Interviewer: The target is urease subunit gamma from Blochmanniella pennsylvanica: MKLLPREKDKLLLFTAALLAEKRRNRGLKLNYPEAIALISAVILEGAREGKSVAELMDVGKNVLTRDDVMIGVPEMITNVQVEATFSDGTKLVTVHDPII

The starting nanobody, numbered sequentially, is: QVQLQESGGGLVQAGGSLRLSCAASGRTASLLTMGWFRQAPGKEREFVATVNLILGSTVYADFVKGRFTLSRDNAKNMVYLQMNSLKPEDTAVYYCGASRRYVANFRPEDVEYWGQGTQVTVSS

Computed backbone of the complex, before any changes:
């Protein structure tokens, strides 16, 4: 299987997000990399489904609550930045303070 | 600003099947979670099944696993609950619920938007 570097990075991210989702569904508190992966994957998949940057900035704040993550993780994540492909081009989505 | 409309309820014999539909309208782009709940007379509203509208993952209550299947059509803003092998104890009003949050353990208090409900009656 031949993939571009960006395609490999997105598969790794999605795999990490699937693991994070399974852990959250089992009641585990997510650590920093797991939280980032899950938020980022939701943004990427939302863009692939046709949501706008503005919609994804709102959606990204609704993925995880403080109770979903280990103590300190919300403060470690001041923003999440994801480069996503939209119907009209590649754009940067920045979600500020996604866990409050 | 999100409206949910259930359909597909009715009367069915034990062992039969029904397919419930929930149509979402309004500002649906912000929704992350949709699911089904049910309420039998004299009981609290209980979780049946949920789906994450972006990642596609599903969770089922233990009592309905293997008999009910939740599916979605994001293009039409629809979720469906296929109910097979129905039992008299499945008799309840079935409600569609939705949230703008991704909620792993979807409880009635987590629901932001409710439908009106559709009656399912399973006769013996």
């Amino acid at each position: 299987m031949k993939l571009l570097p960006r395609e490999k990075d997105k598969l790794l991210l999605f795999t990490a997000a699937l693991l994070a989702e399974k852990r959250r569904n089992r009641g585990l508190k997510l650590n920093y990399p797991e939280a980032i992966a899950l938020i980022s994957a939701v943004i990427l998949e939302g863009a692939r489904e046709g949501k706008s940057v503005a919609e994804l900035m709102d959606v990204g704040k609704n993925v995880l609550t403080r109770d979903d993550v280990m103590i300190g993780v919300p403060e470690m994540i001041t923003n999440v930045q994801v480069e996503a492909t939209f119907s009209d081009g590649t754009k940067l989505v920045t979600v500020h303070d996604p866990i409050i | 600003q999100v409206q949910l409309q259930e359909s597909g309820g009715g009367l069915v014999q034990a062992g039969g099947s029904l397919r419930l539909s929930c149509a979402a309208s309004g500002r649906t782009a912000s929704l992350l979670t949709m699911g089904w709940f049910r309420q039998a007379p004299g009981k609290e509203r209980e979780f049946v099944a949920t789906v994450n509208l972006i990642l596609g993952s599903t969770v089922y209550a233990d009592f309905v696993k293997g008999r009910f299947t939740l599916s979605r059509d994001n293009a039409k803003n629809m979720v469906y609950l296929q109910m097979n092998s129905l039992k008299p104890e499945d008799t309840a009003v079935y409600y569609c619920g939705a949230s703008r949050r991704y909620v792993a353990n979807f409880r009635p208090e987590d629901v932001e938007y409710w439908g009106q409900g559709t009656q399912v009656t399973v006769s013996s």

Designer: Every structure and outcome here is predicted rather than measured.

Interviewer: Take L53D+I54Y+L55E in CDR2. L53 grazes target E49, I54 rests on target V42, E45, G46 and K51, and L55 meets target E21, V42 and E45. What happens?

Designer: A large predicted loss, with no reliable placement of the binder. Adding acids near target glutamates and enlarging a packed side chain could both hurt, but these effects can't be separated.

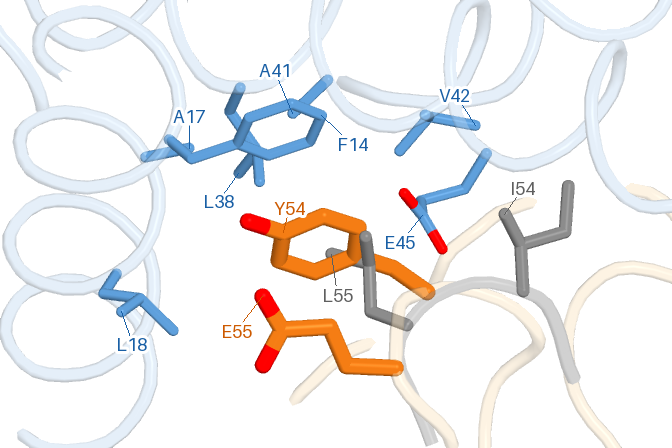
I54Y and L55E near target A41, V42 and E45, with old side chains gray, new ones orange and target residues blue. In every panel, a dashed line is a polar contact in that particular model; some don't hold up in repeat predictions, and the text doesn't count them.

Interviewer: What about Y102L in CDR3? The tyrosine hydrogen-bonds to target E21, lies against target E21, R24 and V63, and uses its backbone to bond with target R24 and N62.

Designer: That is computed to be favorable and becomes the baseline. Leucine keeps the backbone bonds and the V63 contact, while binder N52 now bonds to target E21. Binder L55 trades target V42 for F14, and I54 leaves target G46 and K51. A smaller, uncharged side chain may fit this spot more easily.

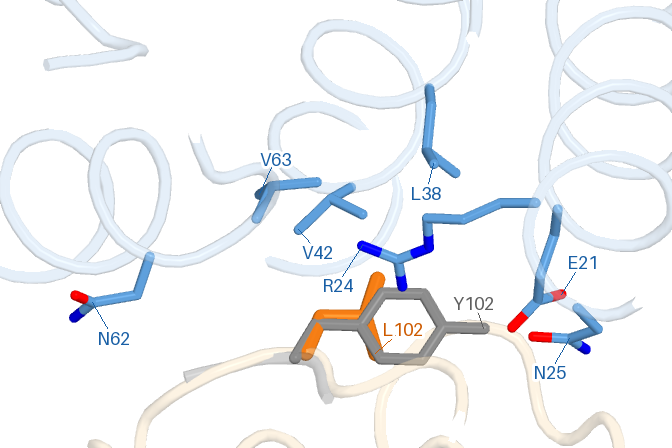
Y102L among target E21, R24, N62 and V63.

Interviewer: And S57T+L102N? S57, in CDR2, bonds to target E21, while L102 has those backbone bonds and touches target V63.

Designer: The prediction is essentially unchanged, so the baseline stays. T57 keeps the E21 bond. N102 retains leucine's contacts and adds hydrogen bonds to target E21, R24 and the V63 backbone. These may only repay the cost of taking polar groups out of water.

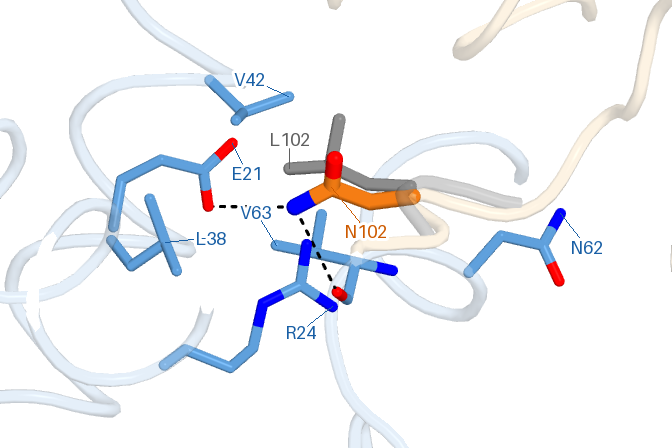
L102N beside target E21, R24 and V63.

Interviewer: How does S30T+R100K+V103Y fare? S30 in CDR1 has no lasting contact, and in CDR3, R100 brushes target N62 and V103 brushes target R24.

Designer: It gives a predicted gain, and all three swaps join the baseline. T30 settles against target D58 and V59, K100 forms a salt bridge with D58, and Y103 still only skims R24. Engaging D58 plausibly helps, though no single swap can take the credit.

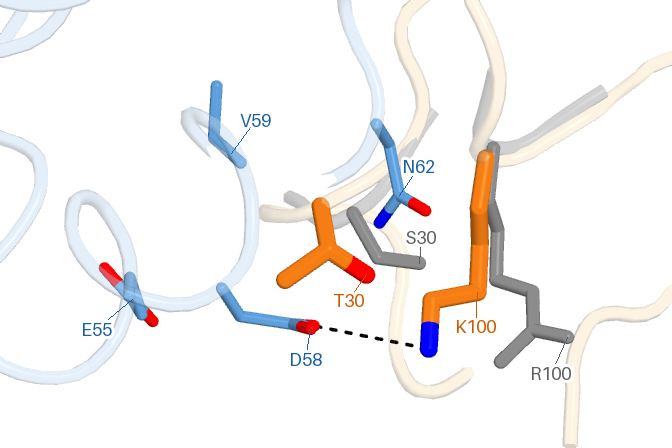
S30T and R100K near target D58, V59 and N62.

Interviewer: Consider R101H+L102Y+Y103G. R101 leans on target N62, L102 contacts target R24, N62 and V63, and Y103 hardly reaches target R24.

Designer: This is computed to be strongly unfavorable. H101 still meets N62 and Y102 regains its bond to target E21, but binder N52 loses its own E21 bond and K100 loses its salt bridge. The altered loop may compromise contacts beyond the swapped positions.

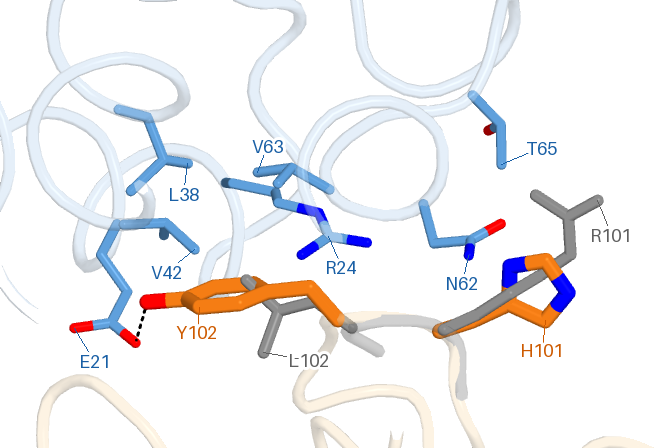
L102Y and R101H with target E21, R24, N62 and V63.

Interviewer: What of T33S+S57T? T33 in CDR1 has no persistent target contact, and S57 bonds to target E21.

Designer: The prediction comes out about level, and neither swap is kept. S33 stays out of contact, while T57 bonds to E21 and rests against it. Threonine probably substitutes because it preserves the hydroxyl.

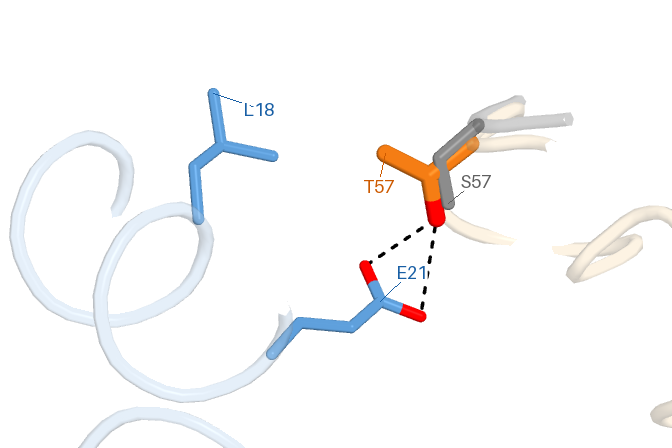
S57T beside target L18 and E21.

Interviewer: And T33S+S99A? Neither T33 nor S99, in CDR3, steadily touches the target.

Designer: That pair is a predicted gain and enters the baseline. Neither new residue makes a lasting contact either, so the contacts don't explain it. An effect on loop shape is possible, but neither swap appears alone.

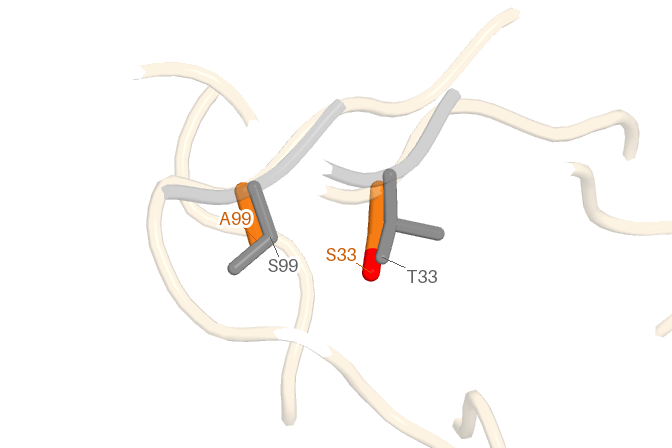
T33S and S99A, with no target residue close enough to draw.

Interviewer: M34 in CDR1 also lacks a steady target contact. What does M34V do?

Designer: It makes little predicted difference, so methionine stays. Valine remains off the interface, and although binder T30 picks up target E55, that extra contact brings no evident benefit.

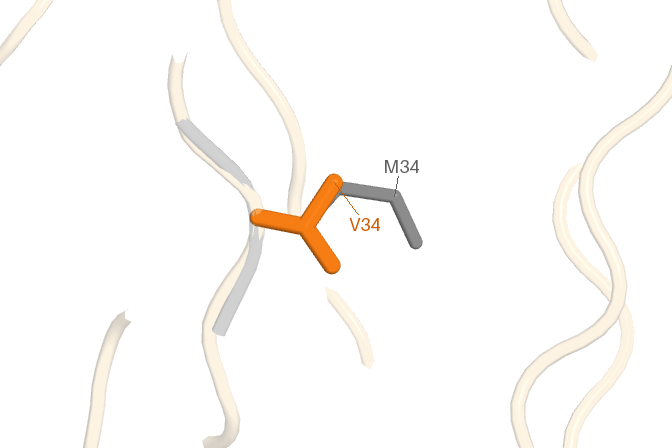
M34V, with no target residue within drawing range.

Interviewer: How about L53F+S57N? L53 just reaches target E49, and S57 has its bond to target E21.

Designer: The predicted loss is large. Neither new side chain holds a target contact. Nearby, binder I54 loses target K51, and L55 loses target V42 and E45, suggesting that the neighboring stretch of CDR2 shifts.

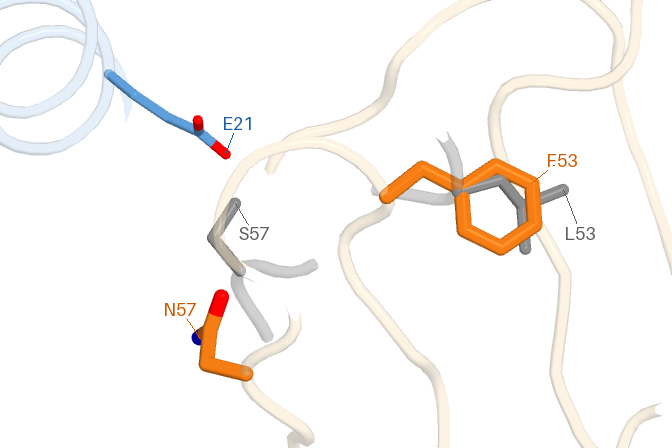
S57N and L53F with target E21.

Interviewer: What about S57N alone, replacing the serine that bonds to target E21?

Designer: It too is computed to be strongly unfavorable. Asparagine only grazes target E21 and N25, and the same I54 and L55 contacts disappear, so this swap suffices without L53F. Since threonine is tolerated, the position seems to need a short hydroxyl side chain, whose geometry an amide doesn't reproduce.

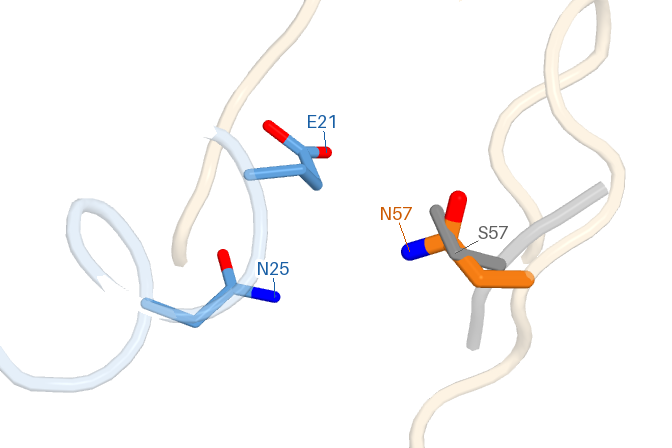
S57N near target E21 and N25.

Interviewer: Take T30N+L32F+R101Y. T30 sits on target D58 and V59, and its CDR1 neighbor L32 on target V59, N62 and V63. R101 bonds to target N62 and touches target T65.

Designer: That brings a large predicted loss, and the complex is too uncertain to read contacts from. The aromatic rings might crowd the surface around N62, but the variant doesn't isolate a cause.

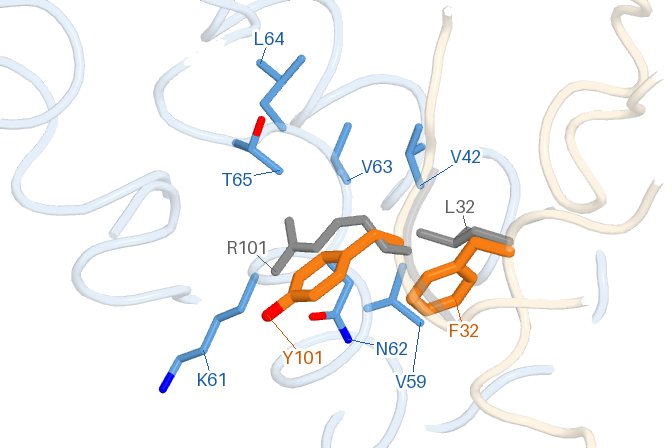
R101Y and L32F near target V59, N62, V63 and T65.

Interviewer: What happens with T30I+L102D+Y103I? T30 meets target D58 and V59, L102 contacts target R24, N62 and V63, and Y103 skims target R24.

Designer: It is computed to be unfavorable. D102 forms a salt bridge with R24 but sits close to the like charge of target E21. I30 scarcely makes contact, I103 has no steady partner, and the bonds from binder N52, K100 and R101 vanish. Repulsion and those losses may outweigh the new bridge.

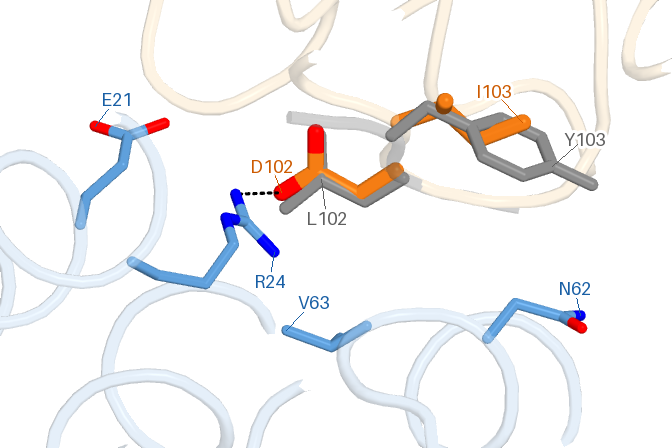
L102D and Y103I with target E21, R24, N62 and V63.

Interviewer: And I54V+R101G+Y103M? I54 covers target V42, E45, G46 and K51, R101 engages target N62 and T65, and Y103 brushes target R24.

Designer: A large loss is predicted. V54 reaches only V42 and E45, and G101 and M103 make glancing contact. Binder T30 loses its packing, and L32 leaves target V59. Shortening the side chains at 54 and 101 likely removes support, and glycine may also loosen CDR3.

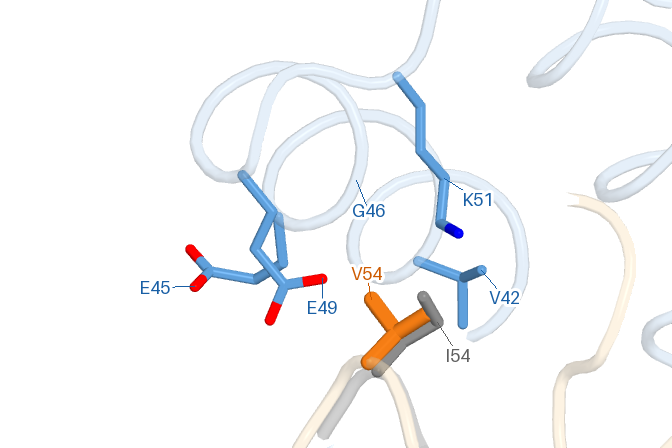
I54V with target V42, E45, G46 and K51.

Interviewer: L55 currently lies against target A41, V42 and E45. How does L55I fare?

Designer: The swap is computed to be strongly unfavorable. Isoleucine touches target F14 instead, and binder T30 loses target D58. Leucine and isoleucine are equal in size and both hydrophobic, so shape is the likely issue: branching closer to the backbone may prevent the same seating on the target helix.

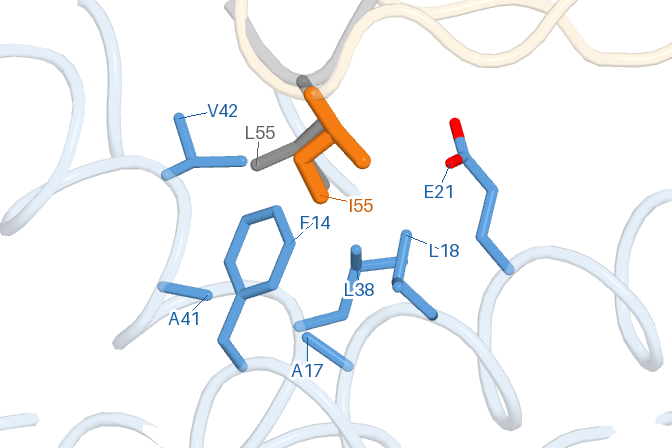
L55I among target F14, A41 and V42.

Interviewer: What about R101W by itself? The arginine bonds to target N62 and rests along target N62 and T65.

Designer: That means a large predicted loss. Tryptophan spreads over target K61, N62, L64 and T65 but lacks the hydrogen bond. Binder T30, L32 and I54 lose target D58, V63 and K51, respectively. Accommodating the rigid ring may displace the other loops.

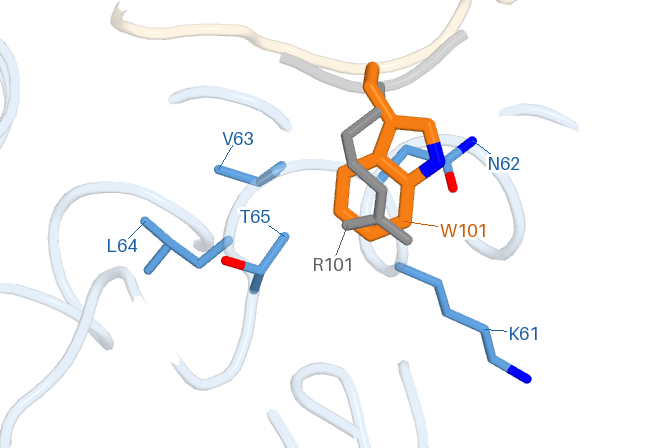
R101W beside target K61, N62, L64 and T65.

Interviewer: Consider T30V+N52Y+L55Y. T30 touches target D58 and V59, N52 in CDR2 bonds to target E21, and L55 sits on target A41, V42 and E45.

Designer: Here the predicted loss is large. V30 makes only faint contact, Y52 lies on target E21 and N25, and Y55 moves to target F14 and L18, bonding to the F14 backbone. Binder positions 52 and 57 both lose their E21 bonds. The tyrosines probably reposition CDR2.

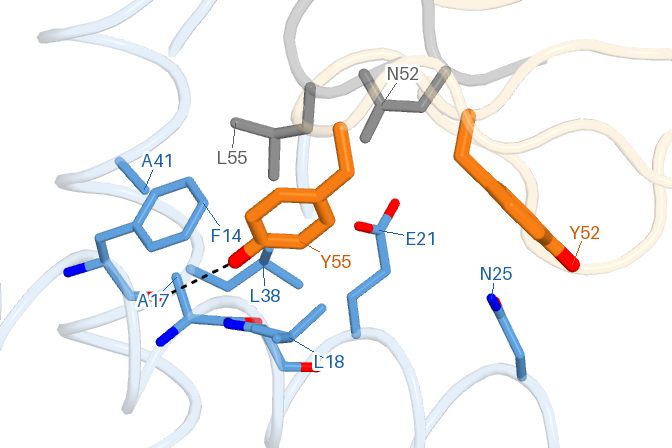
L55Y and N52Y near target F14, L18, E21 and N25.

Interviewer: And I54Q+L55Y+L102Y? I54 and L55 together cover target A41, V42, E45, G46 and K51, while L102 contacts target R24, N62 and V63.

Designer: The variant is computed to be strongly unfavorable, and no dependable binding arrangement emerges. Replacing these aliphatic side chains with more polar or bulkier ones may spoil the fit, though each swap's share is unknown.

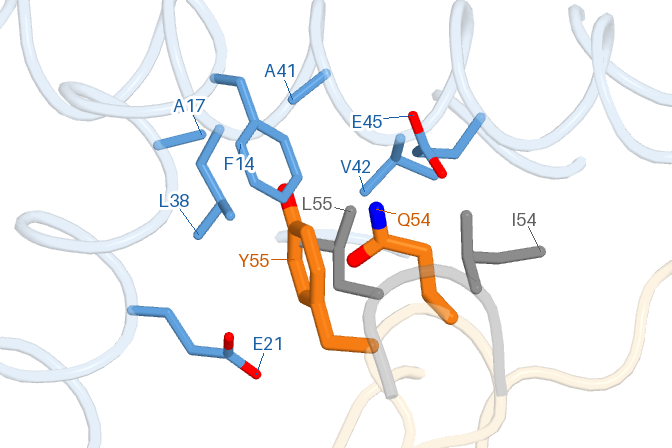
L55Y and I54Q near target A41, V42 and E45.

Interviewer: Which design comes out best overall?

Designer: The baseline carrying S30T+T33S+S99A+R100K+Y102L+V103Y, a large predicted gain over the start with a confidently modelled interface. Its sequence is: QVQLQESGGGLVQAGGSLRLSCAASGRTATLLSMGWFRQAPGKEREFVATVNLILGSTVYADFVKGRFTLSRDNAKNMVYLQMNSLKPEDTAVYYCGAAKRLYANFRPEDVEYWGQGTQVTVSS

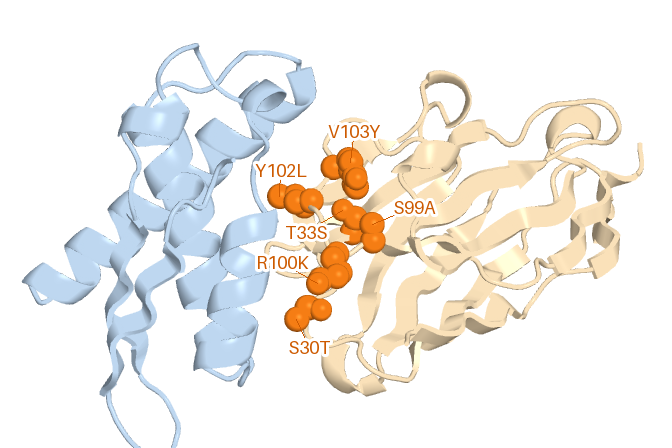
The final complex, with the target pale blue, the binder pale orange and side chains that differ from the start as orange spheres.

Interviewer: So what does this target want from a binder?

Designer: The predictions favor closely fitted aliphatic side chains flanked by polar contacts. In CDR2, that means isoleucine at 54 and leucine at 55 against the target helix around V42 and E45, with asparagine at 52 and serine or threonine at 57 bonding to target E21. In CDR1, T30 and L32 cover target D58, V59, N62 and V63.

In CDR3, they favor lysine at 100 facing target D58, arginine at 101 on target N62, and a modest, uncharged residue such as leucine at 102, its backbone bonding to target R24 and N62. Binder T30, K100 and Y103 are supported only as a group, as are S33 and A99.

The predictions argue against asparagine at 57, isoleucine at 55 and tryptophan at 101, each on its own. Combined swaps also caution against acids near the target's glutamates and aromatic rings in CDR2. Added contacts at one position are worth little when the other loops give up theirs.